A minibinder against a Pseudomonas LuxR family regulator

The surface our binder covers, on a LuxR family transcriptional regulator from Pseudomonas, is the edge of a beta sheet and the helices on either side of it. The binder, 75 residues long, lays a strand along that edge and a helix against each flank.

Here is the target: MVIHCQLSISPIIWDEELFRDTPEIWAGNQANGLNYGWSQSVHDTKGVVSILSLARSCPPLTEDEFEDKAAGVLWLCNQLHTSMTTRYLPRHVEQAQPHRLSARESEVLKWTAEGKTAFDIGMILSLTTRTVNFHISSAIRKMGANNKTSAVVIATKSGLL

And here is the starting binder: QSFFFRFRHGGEDVLVFQMAPPGDAESLEALRRRALAEQLERALRSSGDYVEAAVDDPEVEAEVRRLVRRALDSQ

Co-folded model of the target and the binder:
């Protein structure tokens, strides 16, 4: 369980084997009415990990219910992660105008809008792929976006590209 | 940091959210163990059809309630 969760964002349904290294937690869960559950994780580029667990005493989780709720649980996990990291991580002093991008961020976002990969952008700008990805992540944060596609849309509508 | 929520959805469901910032020495499994222990403590004291946050921060509690309510309304 631990190795899978460290390397995966897939949800995990609880069972006794999952808790084999901590059987006291499993037993405590059973005794307190947390008999059926699952966990969803989110890992971000800053190394922050969030885990959302949902549990109940009954009924057991069916495959149909799991499939019906999986997208909503993932959405909620991401929303909570974003909201809580914003509140509990040390704030950087961002520019007073949140729609300001550095010259490199603007260049990288412009090429992203034209469909270039981070590797392609690195070739164009003589930067490593890692450096390009750093600028993309910074631009996403500065635009208040959830991903690069949203960042491009916001930046374009704001006249920054 | 750990946040604890309880809500009703066809039964008495419990929801726990945990977040580990960078540099935390705790493993993913340790985070899950801590959340479940906090959940047990809160479950013994909770009732009703709403989220109960296990954090002494009213603004966090309000934000959590808002997000959970939106998720329930989309169901």

All the structures and outcomes we will see are computer predictions, and none has been checked by experiment. Each candidate alters the best binder so far, which I call the reference, and its changes are carried forward only if it improves on it.

We begin with V16I, M19P and S47P. On the binder's strand, V16 makes a backbone hydrogen bond to target S53 and M19 lies against target V48, M84 and T85, while S47, in a loop, has no lasting partner. Next to the reference, this candidate is predicted to bind far better, and we keep all three changes. The binder shifts, bringing I16 to target L80 and P19 to target V49, with P47 still free. The strand may sit more comfortably, but we cannot credit any one change.

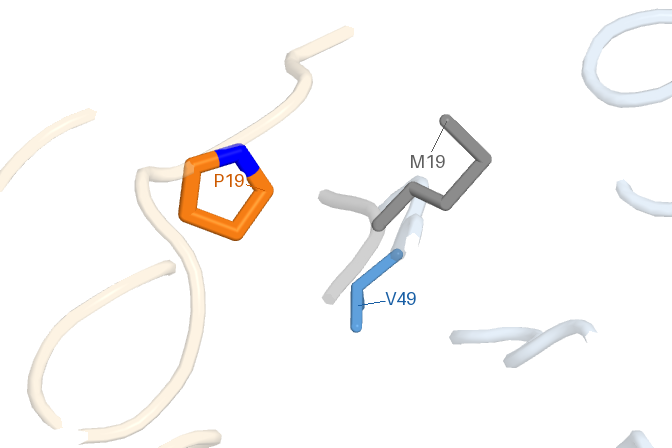
M19P near target V49, with the old binder laid onto the new pose, the old side chain gray, the new one orange and the target blue. Throughout, dashed lines are the polar contacts of just the one model drawn; the description keeps to bonds found in a majority of the models.

Now take P22L, at a loop proline with no steady hold on the target. When we examine predicted binding, the result is rough parity with the reference. The leucine finds no partner either, which probably explains the indifference.

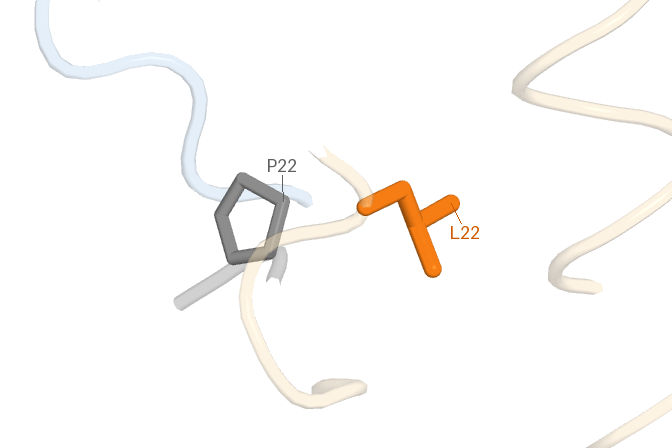
P22L, with no target residue near enough to draw.

Next come R33L, Q39N and A54M. In the binder's first helix, R33 touches target L18, and Q39 hydrogen-bonds to target S53 and the I51 backbone; loop residue A54 grazes target Y88. After these changes, the binder is expected to hold on far more loosely than the reference. It has no reliable placement. Asparagine may be too short for glutamine's bonds, though the other changes could matter as much.

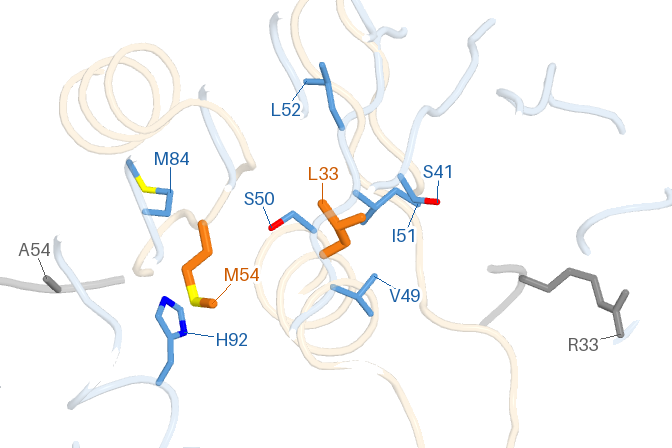
A54M and R33L, laid onto the earlier pose, with target residues including V49, I51 and M84.

Q1S changes the binder's first residue, which has no steady contact at this point. The predicted call on binding is an improvement, and this becomes the reference. S1 only brushes target L89, while binder P22 reaches target G47 and binder R33 forms a salt bridge with target D21. The serine's own contact hardly explains the gain.

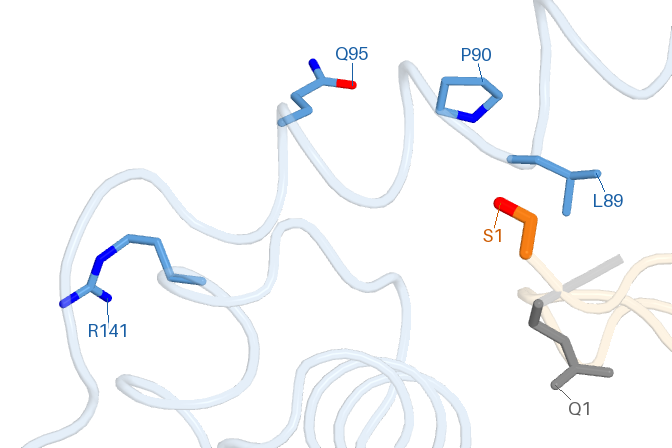
Q1S with target L89, P90, Q95 and R141.

Consider A20T, L31A and E63L. Binder A20 pairs its backbone with target V49, L31 in the first helix rests on that same valine, and E63 in the second helix skims target S83, R87 and Y88. Relative to the reference, the modelled interaction is about as strong. T20 has no steady contact, and A31 and L63 touch only lightly. These positions seem tolerant, unless the effects cancel.

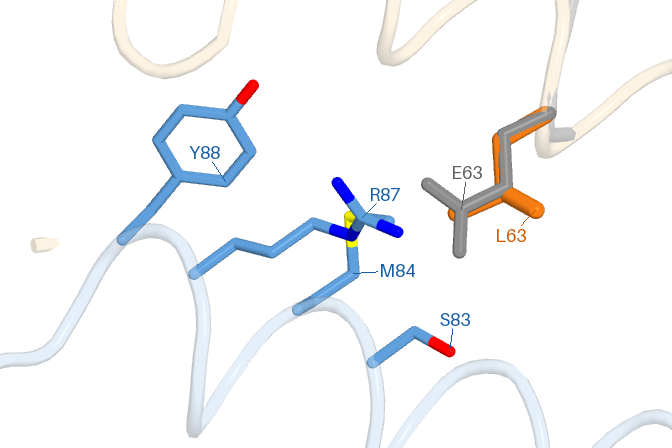
E63L with target S83, M84, R87 and Y88.

R32L and E41F both fall in the first helix, where R32 bonds to the backbone of target S10 and leans on target I12, and E41 grazes target I25. Next to the reference, the candidate is predicted to bind far worse. Its position becomes uncertain. Leucine cannot make arginine's hydrogen bond, which may contribute, but the phenylalanine is not tested separately.

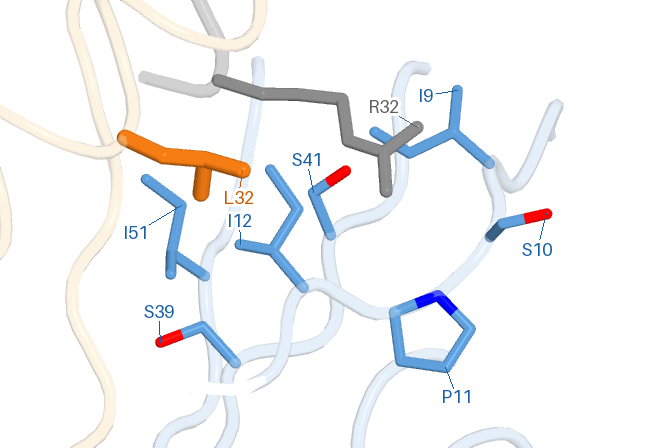
R32L with target residues including S10, I12 and S41.

On the same helix we try A37E and L44Q. A37 just reaches target T22 and I25, and L44 lies against target G28 and N32. Here predicted binding shows a gain over the reference, and both changes stay. E37 hydrogen-bonds to target T22 and rests on I25. Q44 keeps the leucine's contacts and adds hydrogen bonds to target N29 and the I25 backbone. Long polar side chains plausibly suit this partly polar patch, although we see their benefit only as a pair.

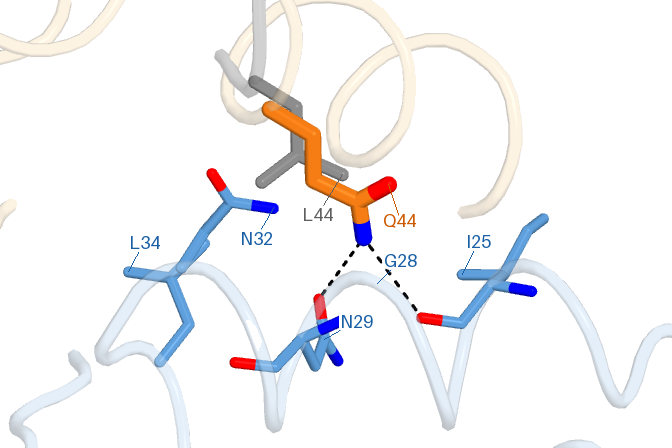
L44Q with target I25, G28, N29, N32 and L34.

Then we have L28W, L40R and A71E. In the first helix, L28 touches target H43 and L40 nestles among target W14, F19 and I25; in the second, A71 meets target W75 and L76. With these changes, the binder's modelled grip is far looser than the reference's. No dependable arrangement emerges. Two charges aimed at greasy surfaces are likely suspects, as is the tryptophan's bulk.

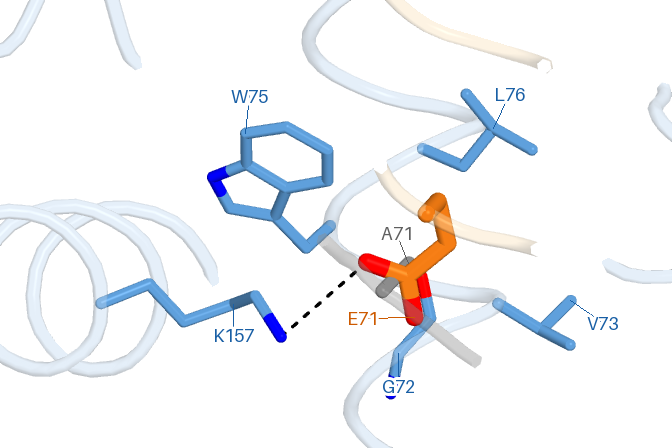
A71E with target residues including G72, W75 and L76.

L15F and R32D alter the strand and first helix. L15 rests on target L54, while R32 now lies along target I9 and V49 and bonds to target S41. The computed verdict is that binding is greatly weakened, and the binder cannot be placed with confidence. Aspartate lacks arginine's reach and reverses its charge, while phenylalanine may crowd the strand.

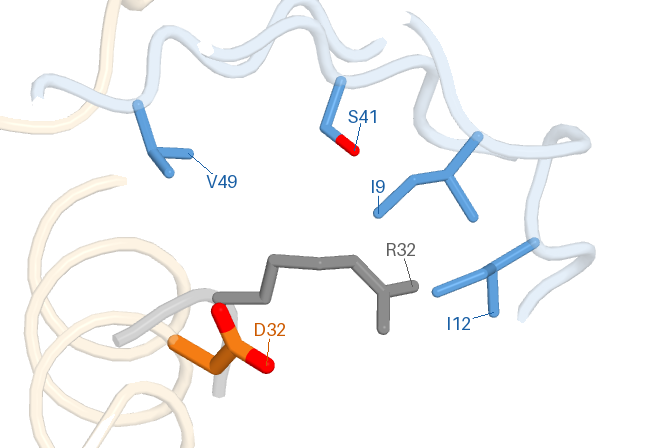
R32D, laid onto the earlier pose, with target I9, I12, S41 and V49.

We turn to V14L and L40Q. Strand residue V14 touches target L34 and pairs its backbone with target A55, and L40 sits in its hydrophobic cluster. Relative to the reference, the predicted interaction is far weaker. Without a trustworthy pose, we can only infer that an amide suits the cluster poorly, or that leucine fits the strand less well than valine.

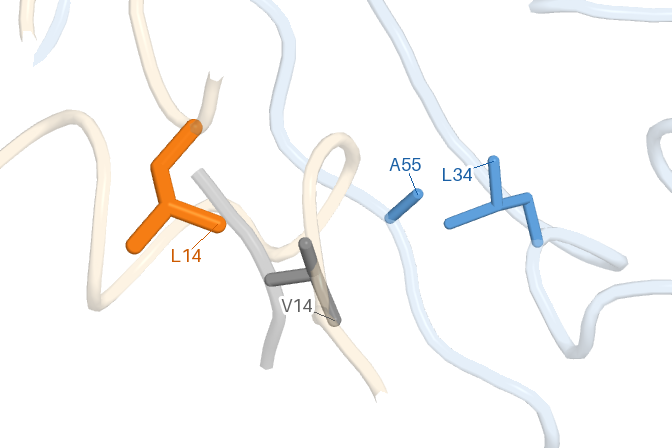
V14L, laid onto the earlier pose, with target L34 and A55.

The next candidate combines P22D, L40I and P58M. In the loops, P22 now rests on target G47 and V48 and P58 has no regular partner; L40 again starts against target W14, F19 and I25. This one is expected to bind far worse than the reference, and it finds no settled position. Isoleucine is still hydrophobic, so shape may matter at position 40, but losing the prolines could also be responsible.

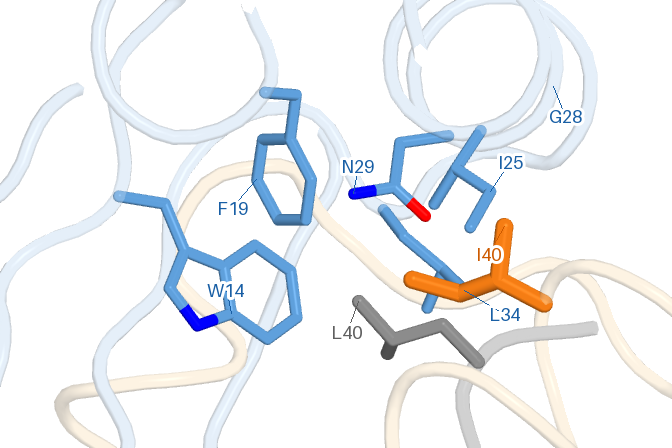
L40I, laid onto the earlier pose, with target residues including W14, F19 and I25.

A43L enlarges a first-helix alanine that lightly touches target L34. For predicted binding, the result is a large loss against the reference. L43 does press on that target leucine, but binder V14 and I16 lose their hold on it, and binder P19 leaves target T85. The larger side chain seems to gain its contact by displacing its neighbours.

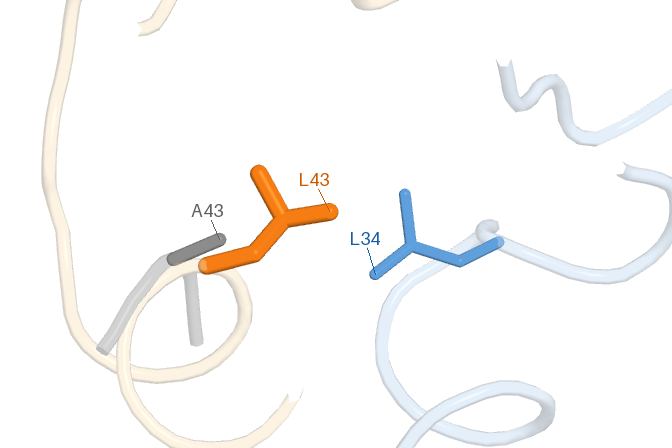
A43L with target L34, the old binder laid onto the new pose.

Now A53E and E63D. A53, on the binder's third strand, lies against target Y88, and E63 currently forms a salt bridge with target R87. After these changes, the binder is predicted to hold on more loosely than the reference. D63 keeps the bridge, but E53 has no steady contact, and binder D57 loses its hydrogen bond to target Y88. That suggests trouble around the tyrosine, without isolating the cause.

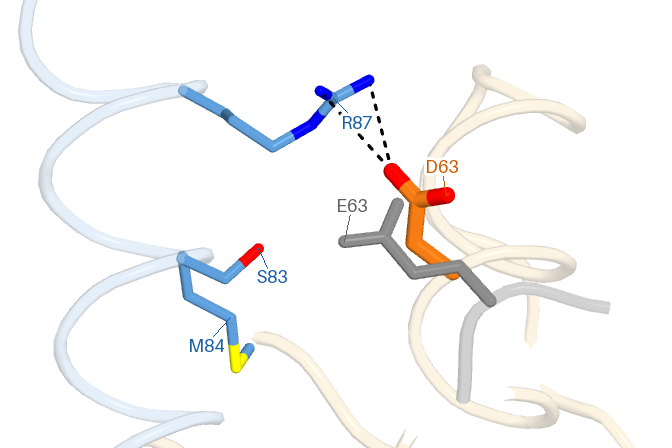
E63D with target S83, M84 and R87.

E12K and E59G remove two acids. E12, in a loop, skims target A55, R56, C58 and P59, and E59, in the second helix, has no lasting contact. The call here is weaker predicted binding than the reference. The binder shifts, K12 sits near the like charge of target K69, G59 grazes target R87, and binder D13 loses its salt bridge to target R56. Repulsion is a plausible cause, and glycine may also loosen the helix.

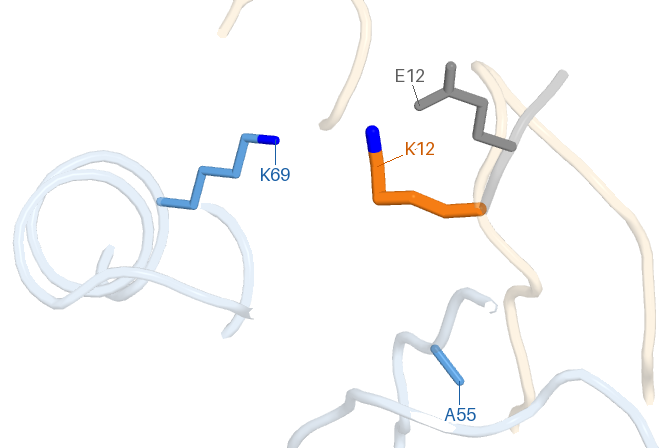
E12K with target A55 and K69, the old binder laid onto the new pose.

Take F3V, L40H and Q44Y together. F3, on the first strand, covers target M84 and Y88, L40 fills its cluster, and Q44 bonds to target I25 and N29. Relative to the reference, they make the modelled interaction far weaker. The placement is too uncertain to read, but each change gives up something potentially useful: a ring, a greasy side chain or an amide.

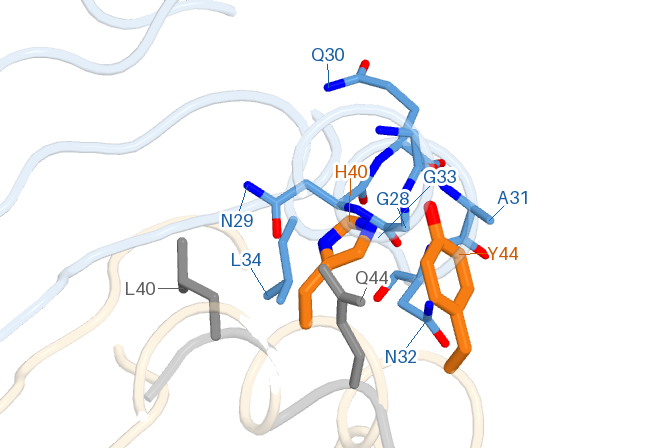
Q44Y and L40H, laid onto the earlier pose, with target residues including G28, N29, N32 and L34.

With P22Q we return to the loop proline beside target G47 and V48. Next to the reference, the candidate is predicted to bind about equally well. Q22 stays against target G47 and makes a backbone hydrogen bond to it, while binder D57 loses its bond to target Y88. As with leucine earlier, the proline itself appears dispensable.

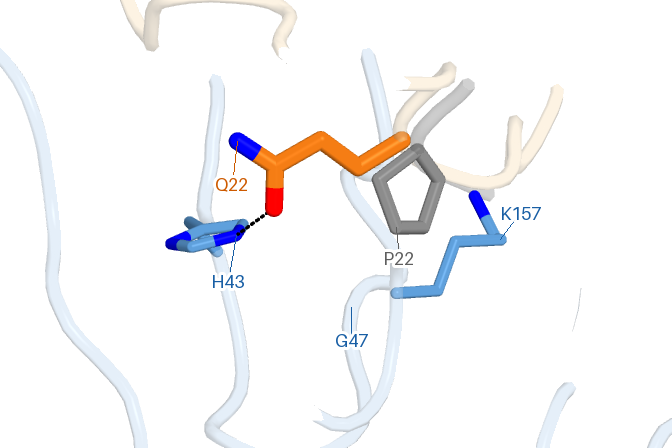
P22Q with target H43, G47 and K157, the old binder laid onto the new pose.

P21S and Q39L replace a loop proline that touches target H92 and the glutamine that bonds to target I51 and S53. Examining predicted binding, we find a large loss relative to the reference, with no convincing pose. Leucine cannot make those side-chain bonds, which fits the earlier asparagine result, though neither replacement comes alone.

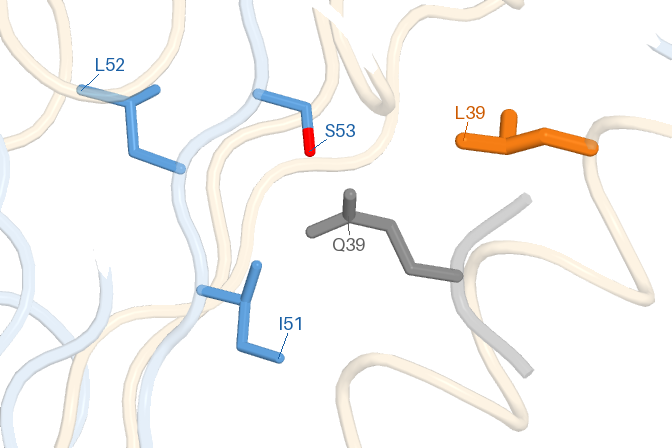
Q39L, laid onto the earlier pose, with target I51, L52 and S53.

E37Y replaces the glutamate that hydrogen-bonds to target T22 and leans on I25. After this change, the expected hold is looser than the reference's. Y37 touches target F19, T22 and I25 and bonds to the target L18 backbone instead. The binder shifts, and its F3 and F5 leave target Y88 and L80, so accommodating the ring probably costs contacts on the other flank.

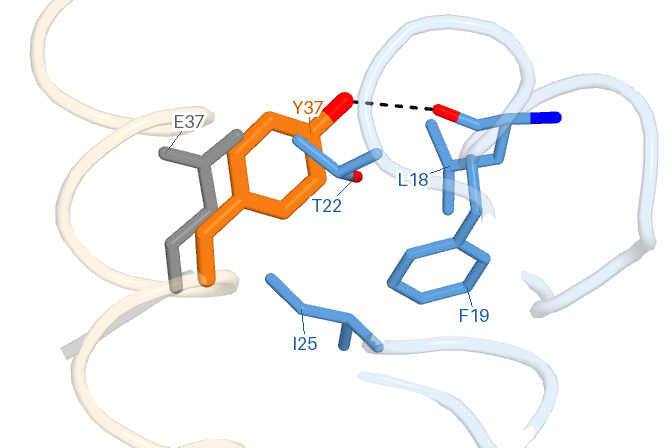
E37Y with target L18, F19, T22 and I25.

Consider P19Y and D57Y. P19, on the pairing strand, rests on target T85, and D57, in a loop, bonds to target Y88. The computed call is much weaker binding than the reference. Y19 meets target V48 and M84, and Y57 meets target Y88 and R91, but the binder moves, parting its F5 from target L80 and its D13 from target K69. The added bulk may be pushing it out of place.

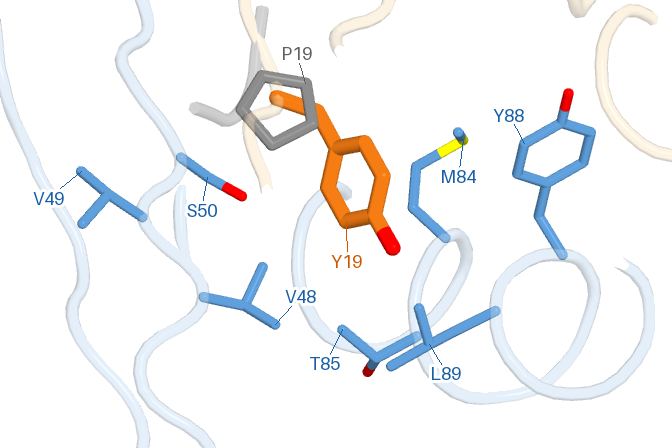
P19Y with target residues including V48, M84, T85 and Y88.

The best design overall carries Q1S, V16I, M19P, A37E, L44Q and S47P. It is predicted to bind far better than the start, with a confidently modelled interface.

Here is its sequence: SSFFFRFRHGGEDVLIFQPAPPGDAESLEALRRRALEEQLERAQRSPGDYVEAAVDDPEVEAEVRRLVRRALDSQ

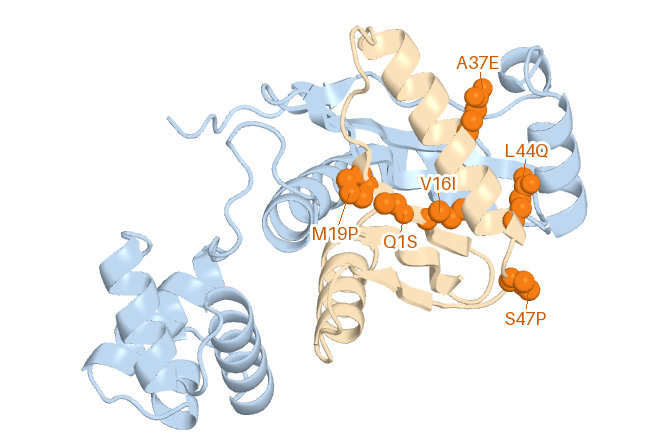
The final complex, with the target pale blue, the binder pale orange and the side chains that differ from the start as orange spheres.

So what does this target want? The predictions favor a strand, binder residues 14 to 20, paired with target V49, I51, S53 and A55, with aliphatic residues at 14 to 16, phenylalanine at 17 and a compact proline at 19. On one flank, they favor leucine at binder position 40 against target W14, F19 and I25, with a small alanine at 43. Around these go long polar side chains, binder R32, E37, Q39 and Q44, bonding to target S41, T22, S53 and N29 respectively. On the other flank, binder F3, F5, V60 and A71 provide hydrophobic cover for target W75, L76, L80, M84 and Y88. Binder position 22 accepts leucine or glutamine about as well as proline.

The clearest things to avoid, each tested alone, are leucine at binder position 43 and tyrosine at 37. Less certainly, since the changes come in groups, the predictions disfavor replacing binder R32, Q39 or L40, aiming charges at hydrophobic patches, and putting a positive charge near target K69.